A nanobody against an MpsC domain

Our target is an MpsC domain-containing protein from Bacillota, annotated as part of a sodium-translocating system that generates membrane potential. The site is a face of β-strands and neighbouring loops, mixing hydrophobic and charged side chains.

Here is the target, possibly one domain of the full protein: MKHVKKRIAKIVDELTTYFFSMGATDININLKDEKEFYKISLKCNYKYKGKEKIDKLIKSLKCEKQEGMEEYFWELAGDSDVDTELTLVGMMTDEAEIDYNGNEIEVTLIKYKD

And here is the starting nanobody: QVQLVESGGGLVQAGGTLKLSCAASGSTSKLIILAWYRQAPGKQRELVASINRKGSTNYADSVKGRFTISKDNAENTLYLRMNSLKPEDTAVYYCKAIELRTFTTLDYWGQGTQVTVSS

Predicted complex (target, then binder):
């Protein structure tokens, strides 16, 4: 997979933008280049409590991806609205865990190495 | 918690075949990587083979074409079939599992099983 670290940077960009749209004021980001995968961990507070934004995040990040769709959505990046960009993040990662408690949200994304 | 138990190690002549097993027990639903590592005397522990939850596999160059990693999801068991064994494959072989948790991942290791390849 070419340019994987650039894609990771784009993932962080899109997620951070989404979290700000939820009213986040404190975002913690941890990126690790592990032997078996890249790990992207984010934790933030949020002020928007509407169920719709939380459900959209979960659905977009846990969507099943098909072989080849990753490159197609990469071409679309940067010209899309917020909803499309979040779907792009889900298509570019392999595993996701998300938890929230009404005040904070925590996300871990995994991108497997070839 | 996850517990890993290796079995199937032993003494084998060069050119022989051996099959290692690693039984995983406990809370196994979030294991995203299963892997075999090995450590020869005086060397660092090295990756031998891994398989992710999507079924994709990776192998060290030194074992490609000779070793096969597989898993049985129903039995939560990881396997390593080792063909065409060489004396340089002599090592303690370790099972590793990686658990995905919110905001972090956790590594689990087995106790290891000795593989000795004689000429």

Numbering runs sequentially along each chain, with no antibody scheme. Structures and outcomes alike come from computer prediction, not from an assay. Each variant changes the binder and is compared with the current lead, the best design so far.

1. We begin with I33→V in CDR1, where isoleucine rests against the target's E36, F37 and Y112. Basically, the change pushes predicted binding upward, and this becomes the current lead. Valine keeps the same partners, though the binder's Y37 leaves the target's K35. A smaller branched side chain may simply fit more comfortably.

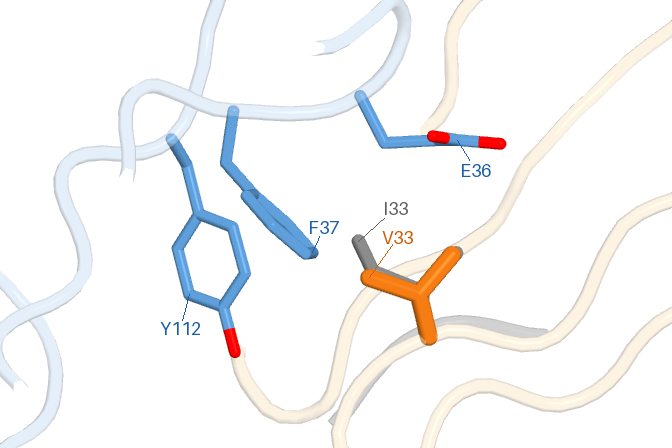
I33→V beside the target's E36, F37 and Y112, with the old side chain gray, the new one orange and target residues blue. In every panel, a dashed line is a polar contact in that particular model; a bond that most other predictions lack is treated as absent in the text.

2. Next come I32→L in CDR1 and R101→K in CDR3. Isoleucine meets the target's F37, E95 and I110, with a backbone hydrogen bond to Y112; arginine has one to T108. So, against the current lead, this variant is predicted to bind more weakly. Leucine keeps its predecessor's contacts, but lysine loses the T108 bond, and the binder's K96 loses its salt bridge to the target's E36. Those polar losses may be the cost.

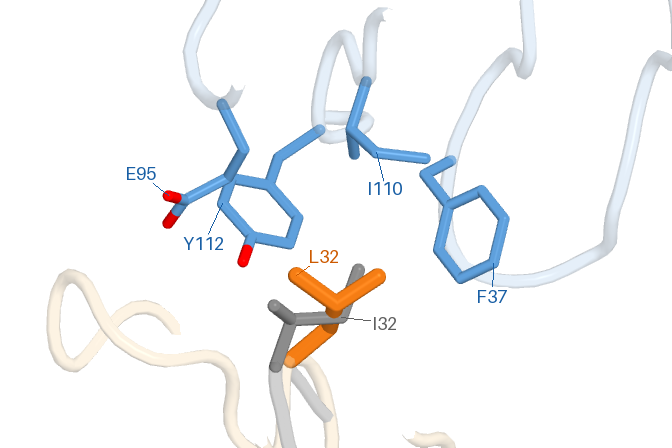
I32→L with the target's F37, E95, I110 and Y112.

3. Now take K30→S in CDR1 and N58→Q in CDR2. Lysine forms a salt bridge with the target's E97, and asparagine hydrogen-bonds to the backbone of its K113. The computed verdict is beneficial, and both changes carry forward. Serine has no lasting partner, while glutamine bonds to the target's K35 backbone and lies against K113. Its extra reach may help, though we cannot separate the two changes.

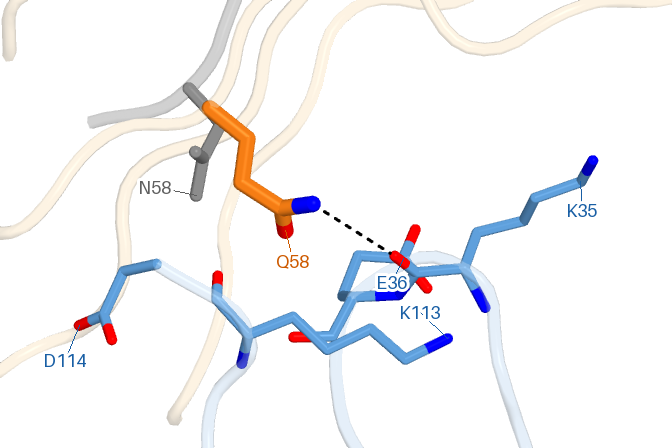
N58→Q among the target's K35, E36, K113 and D114.

4. N52→F replaces a CDR2 asparagine that leans on the target's Y112. It leaves predicted binding essentially unchanged, so asparagine stays. The ring adds contact with the target's E36, but the binder's I32 and V33 lose interactions with Y112. Gain and loss plausibly cancel.

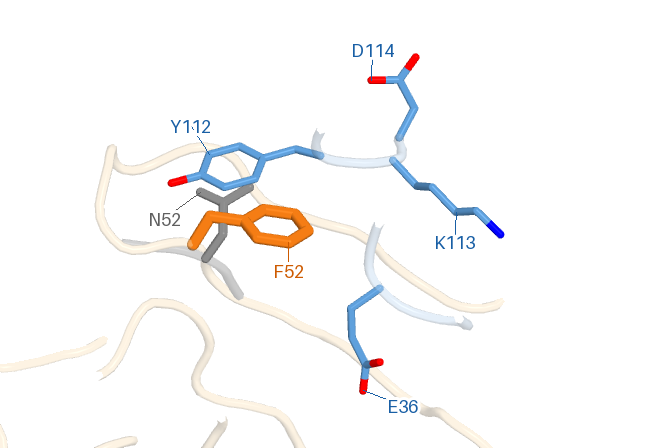
N52→F near the target's E36, Y112, K113 and D114.

5. We pair S56→G in CDR2 with F103→R in CDR3. Serine has no regular partner; phenylalanine covers the target's S41, L42, K43 and E106, with backbone hydrogen bonds to S41 and T108. In this model, the pair appears to leave the binder better at binding, and we have a new lead. Arginine trades most of those contacts for salt bridges to the target's D99 and E106. Near the glycine, the binder's N52 gains a hydrogen bond to the target's D114. Either region could be responsible.

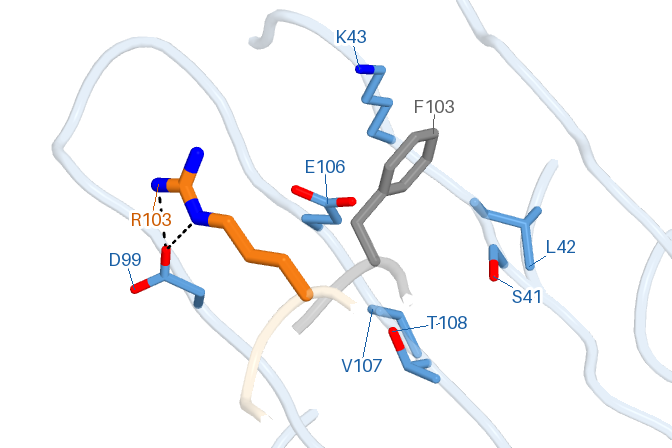
F103→R with the target's S41, L42, K43, D99, E106 and T108.

6. Consider I32→R with T57→Y. Isoleucine sits against the target's F37, E95, I110 and Y112, while the CDR2 threonine only grazes its D114. As for the consequences, predicted binding worsens. Arginine makes a salt bridge to E95 but abandons the other partners, and tyrosine adds nothing evident. Charge seems a poor substitute for hydrophobic contact here.

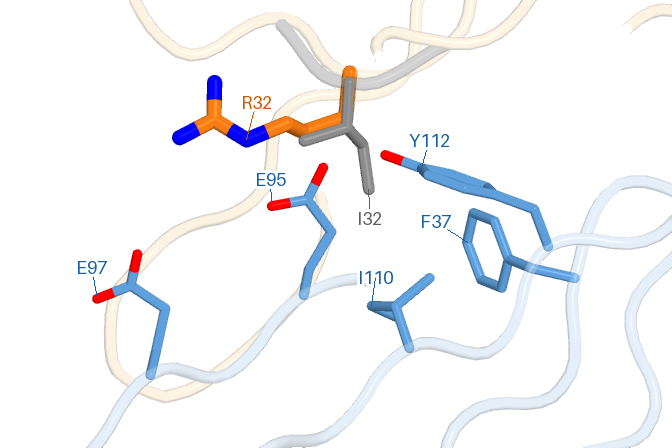
I32→R with the target's F37, E95, E97, I110 and Y112.

7. Then we have R53→K in CDR2 and T105→G in CDR3. Arginine lies along the target's E95 in a salt bridge; threonine touches and hydrogen-bonds to its K39. Basically, the pair pushes computed binding downward. Lysine keeps the bridge without the snug contact, and glycine, lacking a hydroxyl, lets go of K39. Either loss could matter.

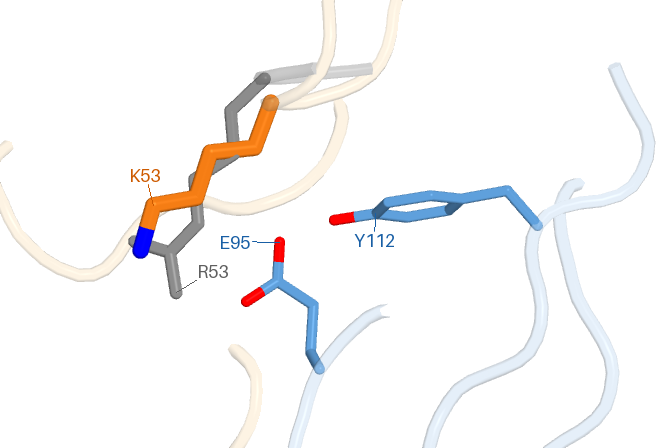
R53→K beside the target's E95 and Y112.

8. This variant combines S50→K, K54→R and L100→Y. In CDR2, serine skims the target's E36, and lysine contacts its Y112 and forms a salt bridge with D94. The CDR3 leucine meets the target's E95, E97 and I110. So, versus the current lead, predicted binding is far weaker. The model cannot place the binder reliably, leaving no contacts to interpret. Every replacement is larger, so crowding is one guess.

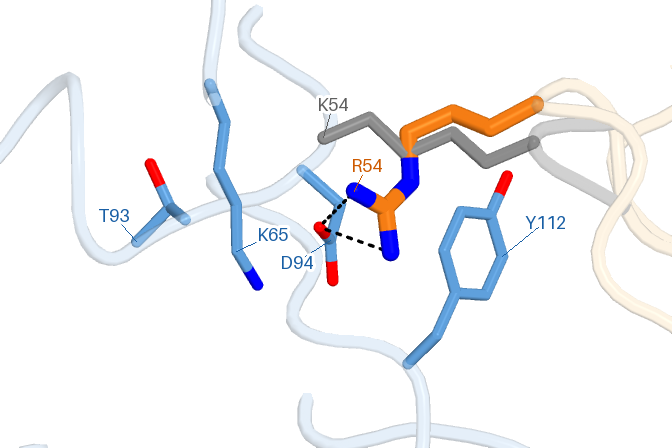
K54→R with the target's K65, T93, D94 and Y112.

9. Next are I32→P and G56→T. Isoleucine holds the target's F37, E95 and I110, plus Y112 and its backbone hydrogen bond; glycine is just within reach of the target's D114. The predicted verdict is strongly detrimental. Proline retains only faint contact with E95 and Y112, and threonine gains nothing. With no amide hydrogen and a constrained backbone, proline may distort CDR1.

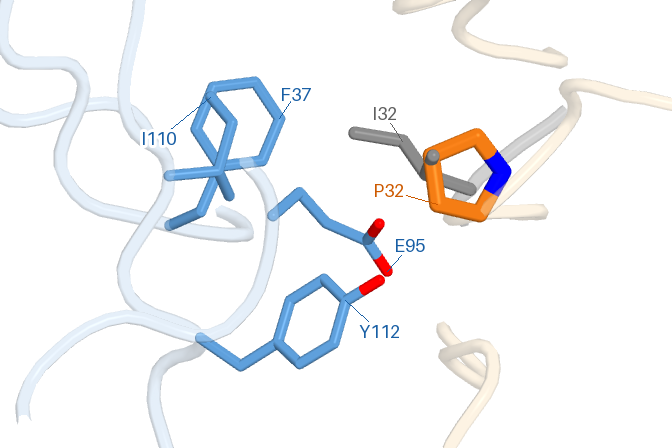
I32→P with the target's F37, E95, I110 and Y112.

10. Within CDR3 we try I98→L and R101→W. Isoleucine rests on the target's E36 and F37, and arginine now only brushes its E97. The pair greatly weakens predicted binding. Leucine keeps the same partners, and tryptophan finds no stable one. The contacts do not explain so large a drop.

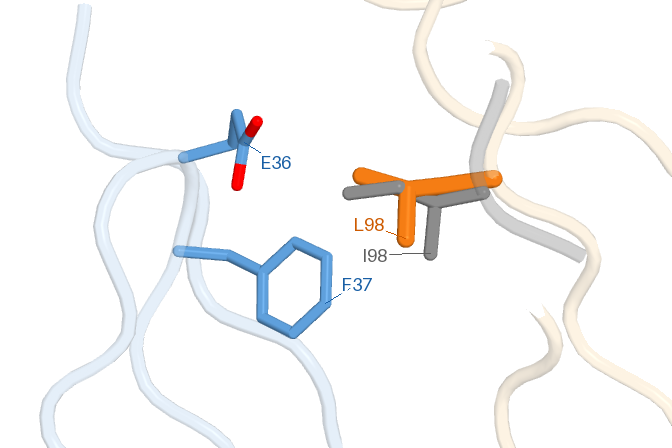
I98→L against the target's E36 and F37.

11. Now for V33→W and T105→S. Valine touches the target's E36, F37 and Y112, and threonine bonds to its K39. In this model, the variant appears much worse at binding. Tryptophan keeps only E36, and serine loses the hydrogen bond despite having a hydroxyl. The big ring probably does not fit, consistent with valine's edge over isoleucine, although serine may share the blame.

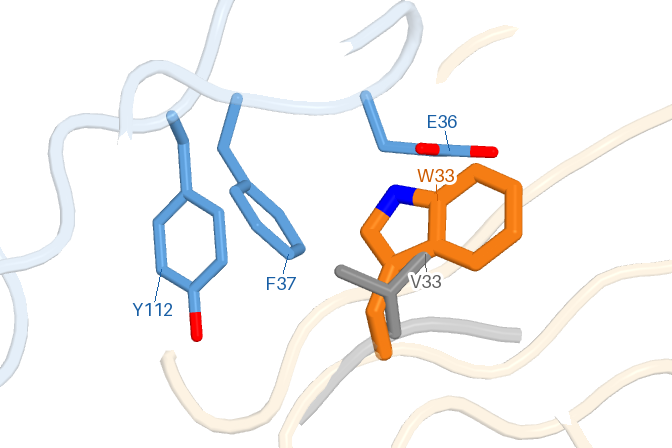
V33→W with the target's E36, F37 and Y112.

12. Here we change a run of CDR3: T102→L, R103→Y and T104→G. Both threonines sit loosely near the target's T108, while arginine bridges to its D99 and E106. Predicted binding improves, and this becomes the current lead. Leucine nestles against the target's E97, I98, D99 and E106, and pairs backbone to backbone with V107 and T108. Tyrosine covers the target's S41, L42, K43 and E106, and the binder's G104 and R101 make backbone hydrogen bonds to T108. The loop seems to settle onto the strand, though no single change can claim the credit.

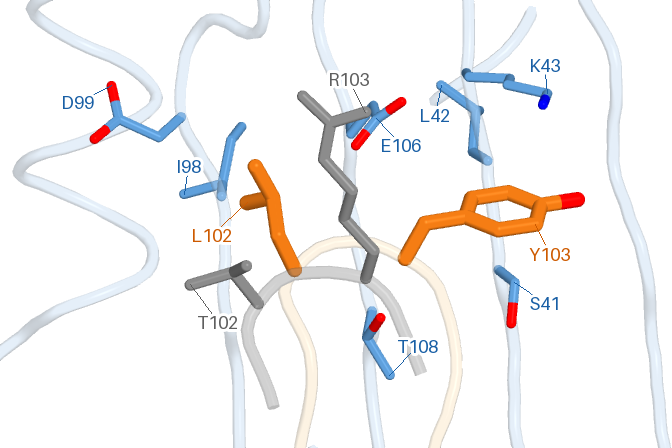
T102→L and R103→Y with the target's S41, L42, K43, I98, D99, E106 and T108.

13. We turn to K54→R, I98→R and T105→E. Lysine grips the target's D94 and touches Y112, isoleucine meets its E36 and F37, and threonine bonds to K39. Basically, these push predicted binding sharply downward. R54 loses D94. R98 and E105 make salt bridges to the target's E34 and K39 respectively, but E105 also sits near the like-charged E34. The new ion pairs apparently cannot repay the disruption.

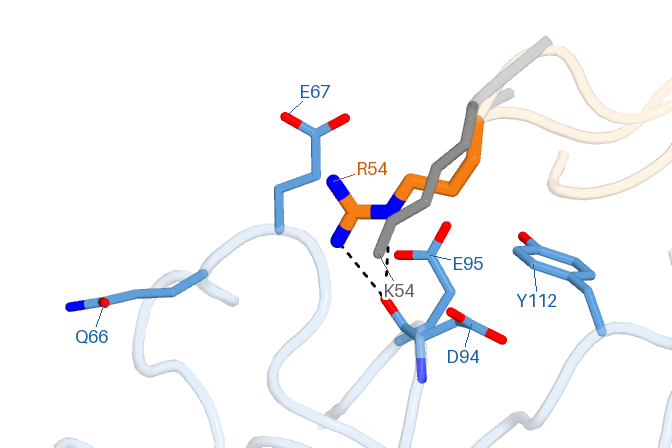
K54→R with the target's Q66, E67, D94, E95 and Y112.

14. L102→I alters the leucine that contacts the target's E97, I98, D99 and E106 and pairs with its V107 and T108 backbone. So, variant versus current lead: they are predicted to bind about the same, and leucine stays. Isoleucine drops E97 and V107 but keeps the rest, suggesting that either aliphatic shape will serve.

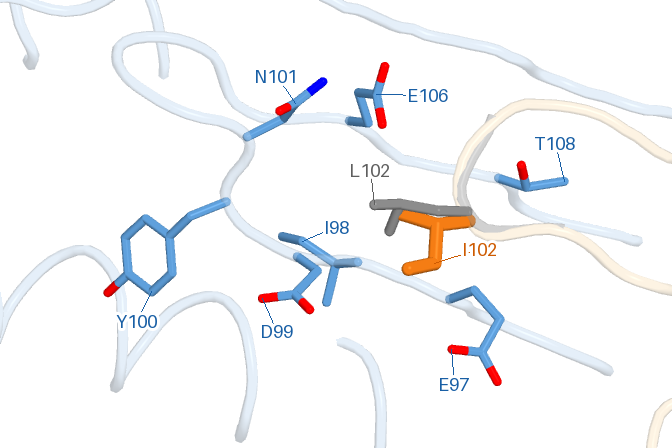
L102→I with the target's E97, I98, D99, E106 and T108.

15. T105→Y replaces the threonine that touches and hydrogen-bonds to the target's K39. The computed verdict is heavily detrimental. Tyrosine contacts the target's E34, F37 and K39, shifting its hydrogen bond to E34, while the binder's L100 and R101 lose their hold on the target's T108. The ring may displace CDR3. Since smaller residues also appear in weaker variants, threonine's particular shape and K39 bond probably matter.

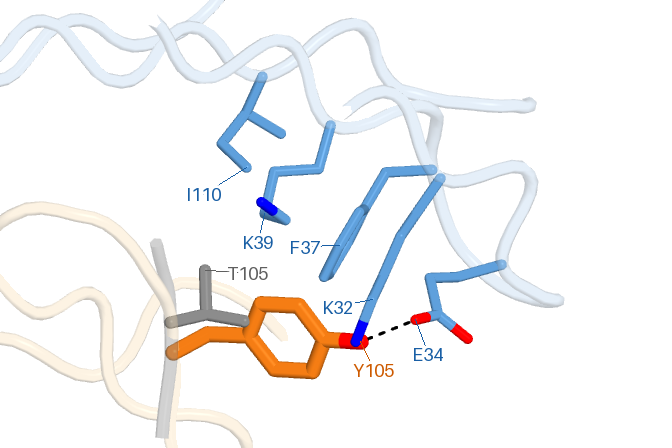
T105→Y with the target's K32, E34, F37, K39 and I110.

16. Take S50→H with G104→S. Serine lightly touches the target's E36, and glycine makes a backbone hydrogen bond to its T108. Together they weaken predicted binding severely. Histidine presses on E36, but the binder's Q58 loses its bond to the target's K35, and both S104 and R101 lose theirs to T108. Either position may lack room for a larger residue.

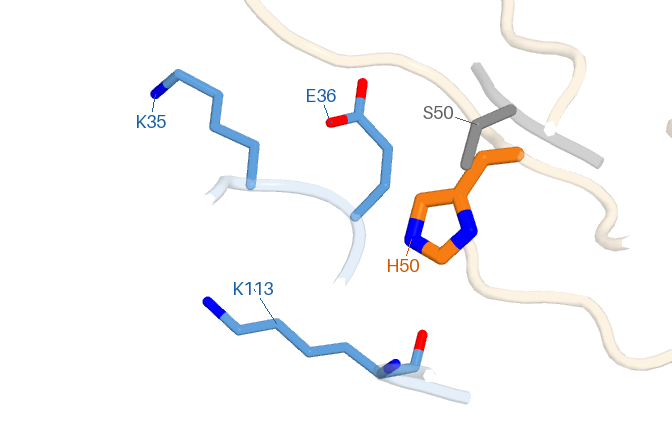
S50→H near the target's K35, E36 and K113.

17. We replace two glycines with G56→R and G104→F. The first grazes the target's D114, and the second bonds to its T108. In this model, the binder appears far worse at binding. Arginine forms salt bridges with the target's D94 and D114, but the binder's K54 loses its own to D94, suggesting competition. Phenylalanine loses the T108 bond, as serine did, so this part of CDR3 may need glycine's compactness or flexibility.

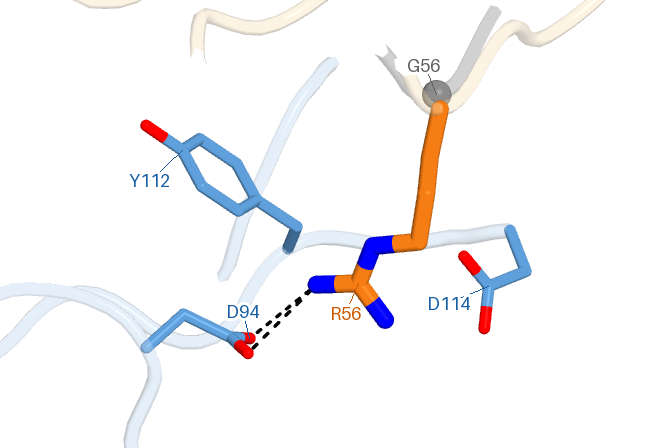
G56→R with the target's D94, Y112 and D114.

The best design overall is variant 12, predicted to bind far better than the start, with a confidently modelled interface. It carries K30→S, I33→V, S56→G, N58→Q, T102→L, F103→Y and T104→G.

Its sequence is: QVQLVESGGGLVQAGGTLKLSCAASGSTSSLIVLAWYRQAPGKQRELVASINRKGGTQYADSVKGRFTISKDNAENTLYLRMNSLKPEDTAVYYCKAIELRLYGTLDYWGQGTQVTVSS

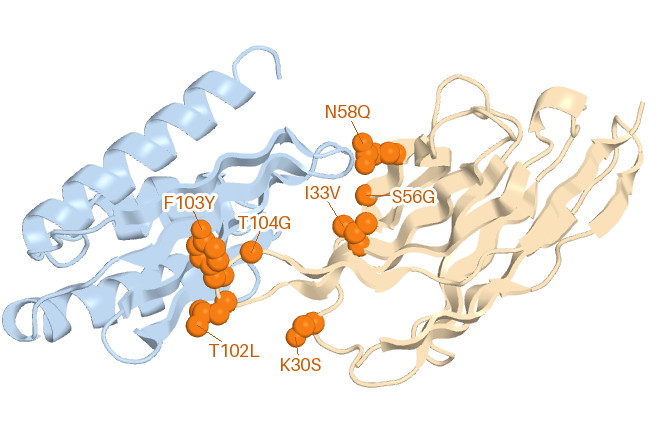
The final complex, with the target pale blue, the binder pale orange and side chains that differ from the start as orange spheres.

So what does this target want? The predictions favor modest hydrophobic side chains around its F37, I110 and Y112, supplied by the binder's I32, V33, I98 and L100. They favor a CDR3 lying close along the target's V107 and T108, with leucine or isoleucine at binder position 102, glycine at 104 and threonine at 105 reaching the target's K39. At binder position 103, tyrosine covers the target's S41 to K43 in the best design, though arginine also features in an improved variant.

Around that core, the models favor keeping the binder's R53, K54 and K96 paired with the target's E95, D94 and E36 respectively, and its Q58 bonded to the target's K35 backbone.

They disfavor bulk at binder positions 33, 50, 56, 104 and 105, arginine or proline at 32, and even conservative swaps at 53, 54, 98 and 101. Most of those warnings come from combined changes, so hold them loosely. Above all, the predictions argue against buying a new salt bridge or aromatic contact at the price of the backbone hydrogen bonds and close fit already there.